A tryptophan on a strand, with a tyrosine two places before it, is the landmark of this site on a bacterial DUF2958 domain-containing protein. The binder is a helical minibinder of 68 residues. All structures and binding effects here are computed rather than measured, and may be mistaken.

Target sequence: MELMTREITHKAQEQYSLGSDMDNQFIVAKFFDPCGTWTWYLMNQDPDDSDYLWGIVNGNEIEVGSFSLSDLQNYKGSLGIGIERDLYFMPIKATELWNKLLRGEYI

Starting binder: QRPPDQPESKAIYRALKADPELLARYKRLVAAGDDDGQRAIQRDIMARHGYNPDDYEFRPGFLDRIAR

The predicted pose of the binder on its target:
Amino acid sequence: MELMTREITHKAQEQYSLGSDMDNQFIVAKFFDPCGTWTWYLMNQDPDDSDYLWGIVNGNEIEVGSFSLSDLQNYKGSLGIGIERDLYFMPIKATELWNKLLRGEYI
Amino acid sequence: QRPPDQPESKAIYRALKADPELLARYKRLVAAGDDDGQRAIQRDIMARHGYNPDDYEFRPGFLDRIAR
């Protein structure tokens, strides 16, 4: 499935200059492992290196950091199922999502 | 100490992606649970890019942000 649509790419690249500032940017996409519990919440993408993504990762811990688009695209779970984009996810302010995750809310 | 921010994380990411032998060594350290070895590689990359590694708290498993 397509993880980075044209619209998501445009929004993510527009936010790249904001860096790690959660107060002024949105989570623009949610990616998840359907065979596991890991979730990636995209804030921005480097327009000069489309593989370089930045956001919130809910894995073993909830953390802010970088992750690789190609790693997500190439990952296959134990059933051969890859990472998917949540088609029902609505953009949310990054700070709001961060605080919801810290409270244990599922988004 | 603080976690690496976006520019610092990018330096580590690009250095590992550009060096297949270093990346393979890093992945073996991850698989072995060798947290100090992982941090040593991250610190060396940071120093080579003009950052002071002592200002940062490095987390093991930097490239391990992919589900298993």
């Amino acid at each position: 499935m397509e993880l980075m649509t044209r619209e998501i790419t445009h929004k993510a690249q527009e936010q790249y200059s904001l860096g790690s500032d959660m107060d002024n940017q949105f989570i623009v996409a949610k990616f998840f492992d359907p065979c596991g519990t890991w979730t990636w919440y995209l804030m921005n993408q480097d327009p000069d290196d489309s593989d370089y993504l930045w956001g919130i990762v809910n894995g073993n811990e909830i953390e802010v950091g970088s992750f690789s688009l190609s790693d997500l695209q190439n990952y296959k779970g134990s059933l051969g199922i890859g990472i998917e984009r949540d088609l029902y996810f609505m953009p949310i302010k990054a700070t709001e999502l961060w605080n919801k995750l810290l409270r244990g809310e599922y988004i | 100490q603080r976690p690496p921010d976006q520019p610092e994380s990018k330096a580590i990411y690009r250095a590992l992606k550009a060096d297949p032998e270093l990346l393979a060594r890093y992945k073996r350290l991850v698989a072995a649970g060798d947290d100090d070895g992982q941090r040593a590689i991250q610190r060396d990359i940071m120093a080579r890019h003009g950052y002071n590694p002592d200002d940062y708290e490095f987390r093991p498993g930097f490239l391990d942000r992919i589900a298993r």

That tryptophan is target Trp54, and the tyrosine is Tyr52. At the start, binder helix 1 lies against both, while helix 4 reaches target Glu63, Asp71, Leu72 and Tyr75. Each mutant is made from the running best and compared with it. Edits always refer to binder residues.

## Gln6Phe + Tyr13Gln + Leu16Ile

All three edits fall in helix 1. Gln6 nestles among target Tyr16, Gly19, Tyr52 and Trp54 and hydrogen-bonds to Asn44. Tyr13 hydrogen-bonds to target Asp51 and leans on Tyr52, while Leu16 has no lasting contact.

This form of the binder is predicted to grip the target less tightly, and it is dropped. It cannot be placed reliably on the target. Lost hydrogen bonds are a plausible cause, but the edits cannot be separated.

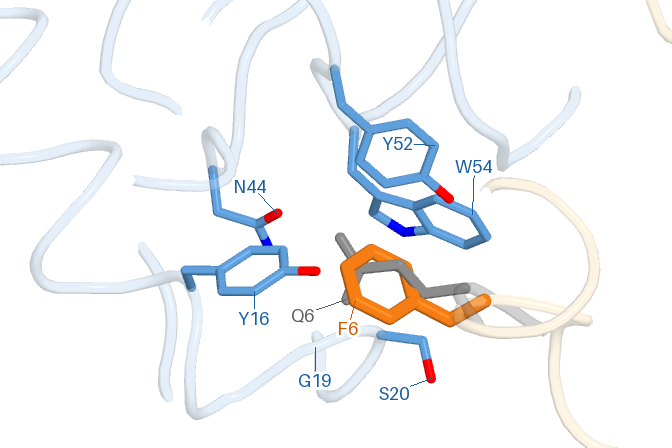
Gln6Phe among target Tyr16, Asn44, Tyr52 and Trp54, with the old side chain gray, the new one orange and target residues blue. The close-ups each come from a single predicted structure, whose polar contacts are dashed; the description keeps to bonds found in a majority of the models.

## Lys10Ile + Arg68Leu

Lys10, in helix 1, forms a salt bridge with target Asp46, hydrogen-bonds to Tyr16 and lies against Tyr52. The terminal Arg68 only grazes target Asp33, Trp38 and Tyr75.

Predicted binding after these edits remains comparable, so the starting design stays. Ile10 keeps only the packing against target Tyr52, and Leu68 settles on target Asp71. The new packing may offset the lost polar contacts.

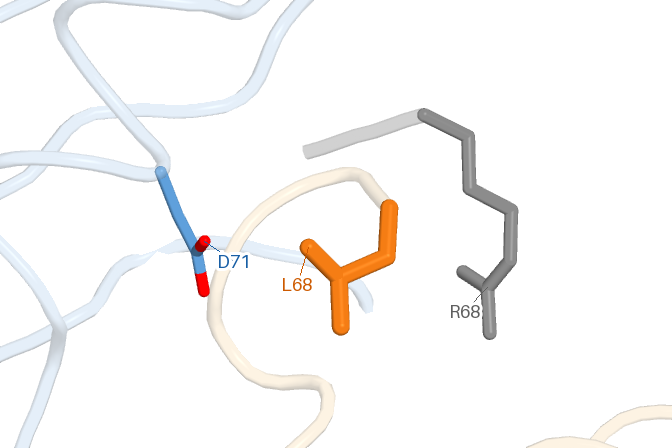
Arg68Leu beside target Asp71, with the old binder laid onto the new pose.

## Tyr13His + Met46Phe

Tyr13 touches target Asp51 and Tyr52, whereas Met46, in helix 3, has no regular partner on the target.

When this pair enters the running best, modelled binding is greatly improved, and both edits are carried forward. His13 keeps the hydrogen bond to target Asp51 and fits against Asp51, Tyr52 and Ser68. Binder Lys17 gains a hydrogen bond to that serine. The smaller ring may suit this polar edge, although Phe46 could also help from within the binder's fold.

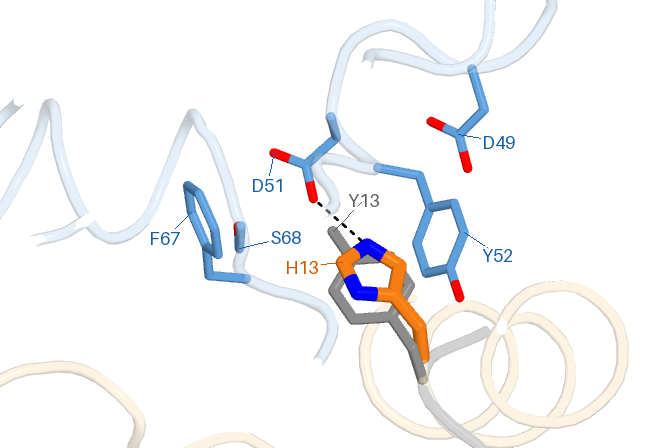
Tyr13His near target Asp49, Asp51, Tyr52 and Ser68.

## Gln6Val + Lys10Glu

Gln6 supplies the hydrogen bond to target Asn44, and Lys10 the salt bridge to target Asp46.

The predicted call is sharply reduced binding, and the mutant is discarded. No dependable pose emerges. Valine has no amide to offer, and glutamate would bring negative charge toward an aspartate, so either edit could be responsible.

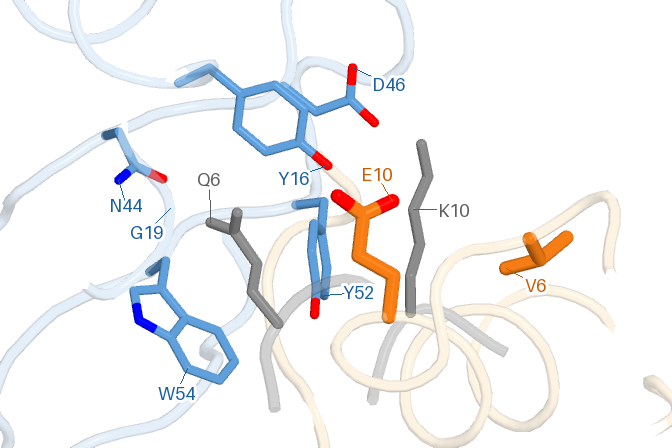
Gln6Val + Lys10Glu laid onto the earlier design's pose, near target Asn44, Asp46, Tyr52 and Trp54.

## Gln6Tyr + Leu63Met + Arg65Glu

Gln6 sits against target Trp54. In helix 4, Leu63 brushes target Asp71, while Arg65 pairs with target Glu63 and hydrogen-bonds to Ser66.

Taken as a whole, this mutant may well bind far less tightly than the running best, which stands. The prediction leaves its placement uncertain. Charge reversal beside target Glu63 and a bulky ring at binder position 6 are both reasonable suspects.

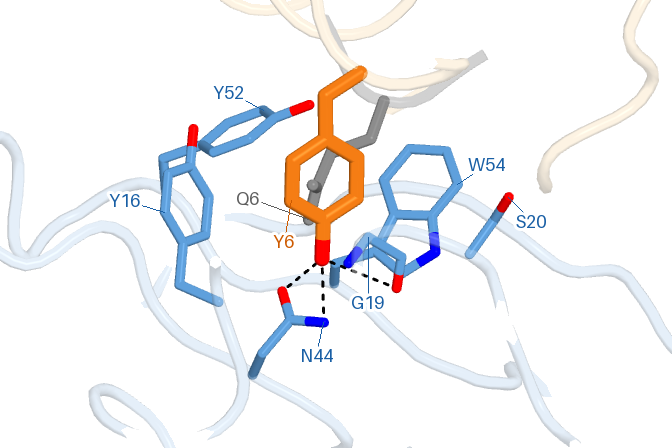
Gln6Tyr with target Tyr16, Asn44, Tyr52 and Trp54.

## Gln6Thr + Arg65Val

Gln6 reaches target Asn44, and Arg65 stretches across target Val57, Glu63, Gly65 and Ser66.

From what the model says, these edits likely diminish binding greatly, and neither is kept. There is no trustworthy pose to inspect. Short, branched side chains probably cannot reach the polar partners of the longer originals.

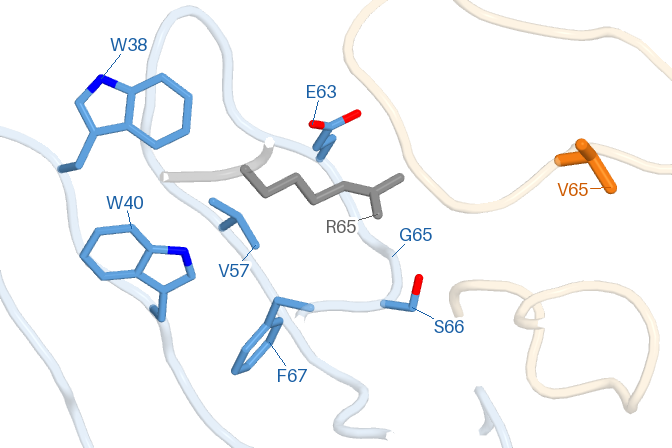
Arg65Val laid onto the earlier design's pose, near target Trp40, Val57, Glu63 and Ser66.

## Arg48Gly + Arg59Lys

Arg48, in helix 3, makes no persistent contact with the target. Arg59, in a loop, just reaches target Glu61.

This form is expected to grip the target about as tightly, so the running best is unchanged. Gly48 stays out of the interface, and Lys59 only skims target Glu61 and Glu63. Exchanging one loosely held positive charge for another seems to matter little in this pose.

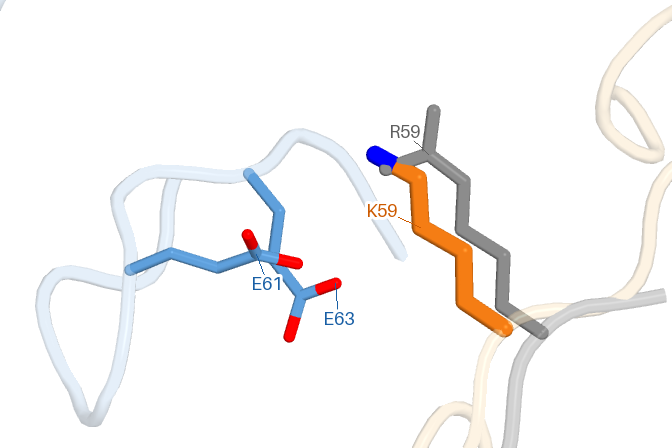
Arg59Lys near target Glu61 and Glu63.

## Gln6His + His13Tyr

Gln6 hydrogen-bonds to target Asn44, and His13 to target Asp51. The second edit restores the starting tyrosine.

Computed binding deteriorates severely, and the mutant is set aside with its pose unresolved. Histidine can form hydrogen bonds, but perhaps not with the geometry of glutamine at position 6. The reversion at position 13 may also surrender an earlier gain.

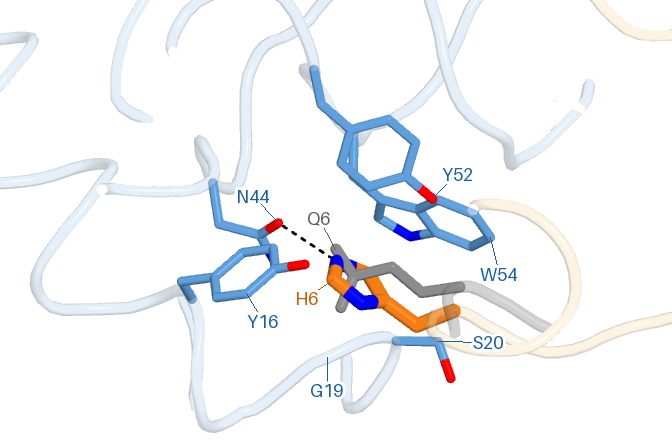
Gln6His among target Tyr16, Ser20, Asn44 and Trp54.

## Pro7Ala + Arg14Asp + Arg59Lys

In helix 1, Pro7 has no settled target contact and Arg14 grazes target Asp49. Arg59 lightly touches target Glu61.

With these edits in the running best, predicted binding is improved, and all three are carried forward. The pose shifts, and Lys59 forms a salt bridge with target Glu61. Binder His13 moves its hydrogen bond from target Asp51 to Asp49, which also pairs with binder Lys17.

Ala7 remains outside the interface but may favor the helix. Asp14 lies near the like-charged target Asp49, an apparent cost. Since Arg59Lys brings no gain when paired with Arg48Gly, its salt bridge may depend on the shifted pose.

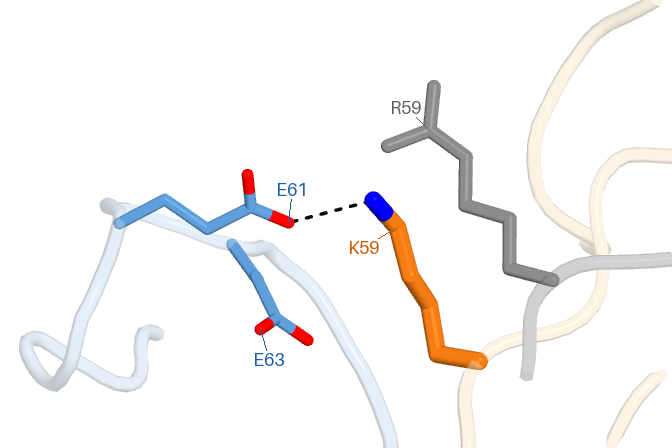
Arg59Lys with target Glu61 and Glu63.

## Ser9Leu + Phe62Ile

Ser9, in helix 1, lies at the fringe of target Tyr52, Trp54 and Ser66. Phe62, in helix 4, rests on target Trp38, Val57 and Phe67.

By prediction, this mutant may well bind far less tightly than the running best, and it is dropped. Leu9 meets target Trp54, but the binder shifts, Ile62 rests on target Gly65 instead, and the Lys59 salt bridge disappears. Lost aromatic packing or added bulk at position 9 could explain the decline.

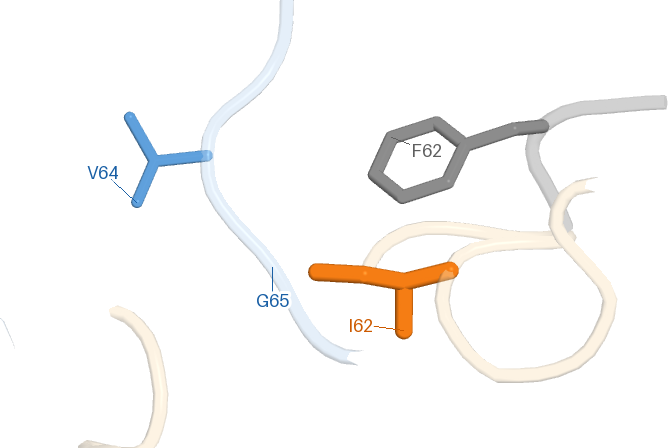
Phe62Ile near target Val64 and Gly65, with the old binder laid onto the new pose.

## Arg48Gly + Gly61Ser

Neither Arg48 in helix 3 nor Gly61, in the loop before helix 4, touches the target consistently.

According to the model, the pair likely enhances binding, and this mutant becomes the running best. Ser61 merely brushes target Asp71 and Gly48 gains no partner, so the contacts do not explain the gain. One possibility is that serine restrains a flexible loop.

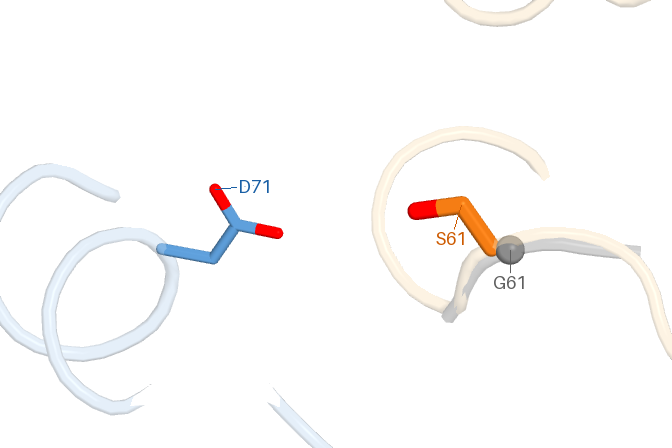
Gly61Ser beside target Asp71.

## Ser9Thr + Leu63Lys

Ser9 sits just at the edge of target Tyr52 and Trp54. Leu63 now lies against target Asp71 and Tyr75.

This form is predicted to grip less tightly and is not kept. Yet Thr9 presses on target Tyr52 and Trp54, and Lys63 gains a salt bridge to target Asp71 while leaving Tyr75. An exposed salt bridge may not repay lost hydrophobic packing. Alternatively, position 9 may need to stay small, which would fit the leucine result too.

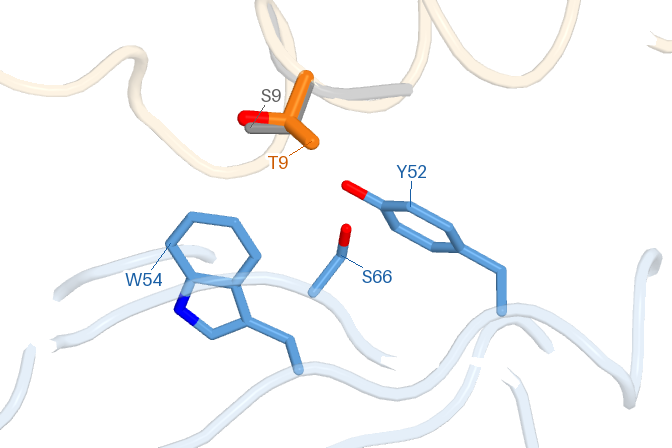
Ser9Thr with target Tyr52, Trp54 and Ser66.

## Gln6Phe + Lys59Ser

Gln6 now hydrogen-bonds to target Asn44 and the backbone of Tyr16, with backbone hydrogen bonds to Ser20 and Tyr52 as well. Lys59 pairs with target Glu61.

Modelled binding deteriorates after these edits, so the running best stands. Phe6 occupies the same pocket without the hydrogen bonds, and Ser59 cannot form the salt bridge. Packing alone apparently does not replace these polar contacts, though each edit's share is unknown.

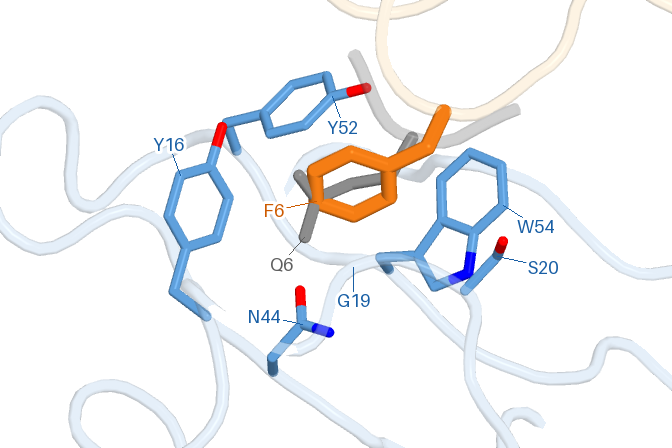
Gln6Phe amid target Tyr16, Gly19, Ser20, Asn44 and Trp54.

## His13Asn + Phe62Arg

His13 hydrogen-bonds to target Asp49 and leans on Tyr52. Phe62 now sits among target Trp38, Trp40, Phe67, Asp71 and Leu72.

When these edits are introduced, predicted binding is greatly weakened, and both are discarded. Asn13 still touches target Tyr52 but loses the hydrogen bond. Arg62 turns toward target Val57 and forms a salt bridge with Glu63. That is probably a poor exchange for a ring in an aromatic cluster.

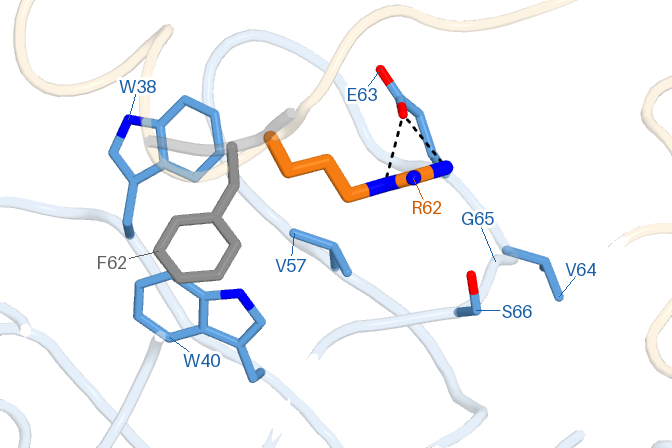
Phe62Arg near target Trp38, Trp40, Val57 and Glu63.

## Gln6Asp + Ile66Phe

Gln6 reaches the backbone of target Tyr16. Ile66, in helix 4, fits against target Asp33, Trp38, Trp40 and Tyr75.

The predicted call is much reduced binding, and the mutant is dropped. Asp6 still hydrogen-bonds to target Asn44 but loses Tyr16, plausibly because it is shorter and lacks the amide donor. Phe66 adds contact with target Ile83, while binder Phe62 loses target Trp40, Asp71 and Leu72. The larger residue may crowd its neighbor out.

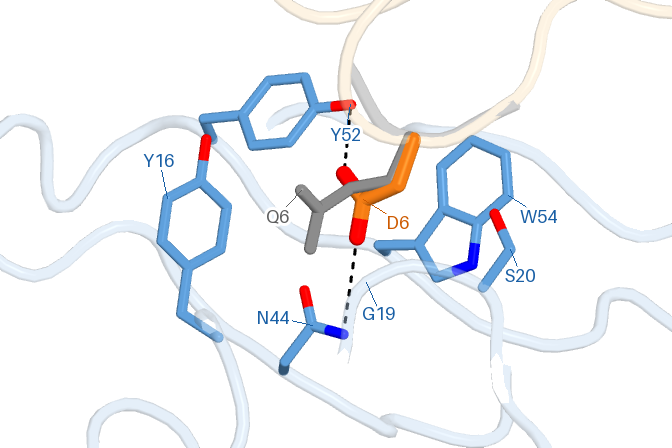
Gln6Asp with target Tyr16, Asn44, Tyr52 and Trp54.

## Phe62Ile + Arg65Ala

Phe62 occupies the aromatic cluster. One helical turn along, Arg65 lies on target Trp38 and pairs with Glu63.

As modelled, this mutant may well bind far less tightly than the running best, which is retained. Ile62 moves to target Val57, Glu63 and Gly65, while Ala65 keeps target Trp38 but has no salt bridge. Isoleucine misses the cluster in both mutants that carry it, suggesting that hydrophobicity alone is insufficient at position 62.

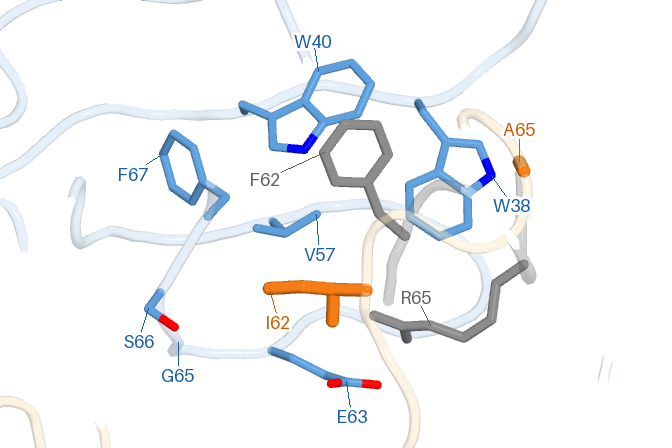
Phe62Ile + Arg65Ala near target Trp38, Trp40, Val57 and Glu63.

## Phe62Tyr + Arg65Met

Phe62, against target Trp38, Trp40 and Phe67, acquires a hydroxyl. Arg65, the partner of target Glu63, becomes uncharged.

From what the model says, the pair likely diminishes binding greatly, and it is not kept. The binder shifts, leaving Tyr62 scarcely in contact with target Trp38 and placing Met65 on target Trp40 and Tyr75. The hydroxyl may be hard to bury, but the lost salt bridge could matter as much.

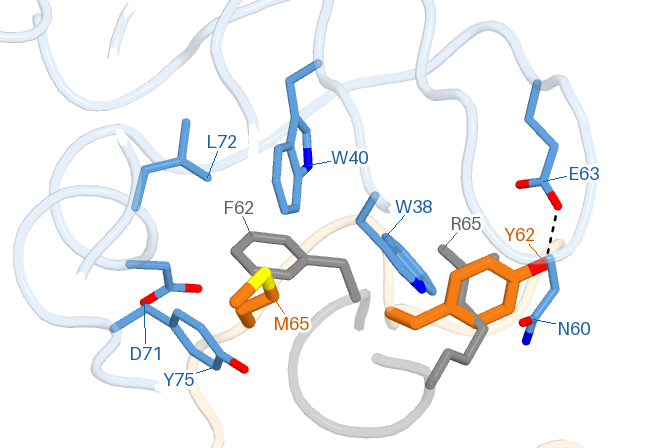
Phe62Tyr + Arg65Met near target Trp38, Trp40, Glu63 and Tyr75.

## The overall best and what this target wants

The overall best is the starting binder with Pro7Ala + Tyr13His + Arg14Asp + Met46Phe + Arg48Gly + Arg59Lys + Gly61Ser. It is predicted to bind far better than the start, with a confidently modelled interface.

Final binder: QRPPDQAESKAIHDALKADPELLARYKRLVAAGDDDGQRAIQRDIFAGHGYNPDDYEFKPSFLDRIAR

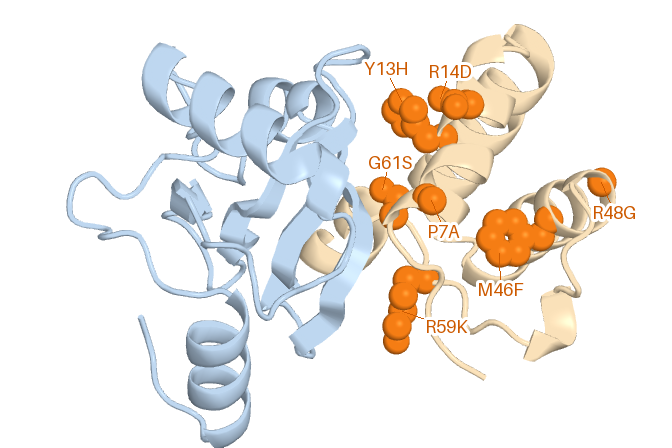
The whole final complex, with the target pale blue, the binder pale orange and side chains that differ from the start as orange spheres.

The predictions favor two anchors, although edits made in groups leave each position's role an inference. The first is helix 1. Gln6 places a neutral amide among target Tyr16, Asn44 and Trp54, and every mutant replacing it fares worse. Lys10 and His13 lie against target Tyr52 while engaging nearby aspartates, though a mutant with isoleucine at position 10 holds level.

The second anchor is helix 4. Phe62 sets a plain aromatic ring among target Trp38, Trp40 and Phe67, supported by aliphatic Leu63 and Ile66 against target Tyr75. Around both anchors, positive side chains meet an acidic rim: binder Lys10, Lys17, Lys59 and Arg65 pair with target Asp46, Asp49, Glu61 and Glu63, respectively.

The predictions disfavor replacing Gln6, Phe62 or Arg65 and, less certainly, enlarging Ser9 or Ile66, charging position 63 or making position 10 acidic. They favor designs that keep both anchors seated and make their adjustments around the edges.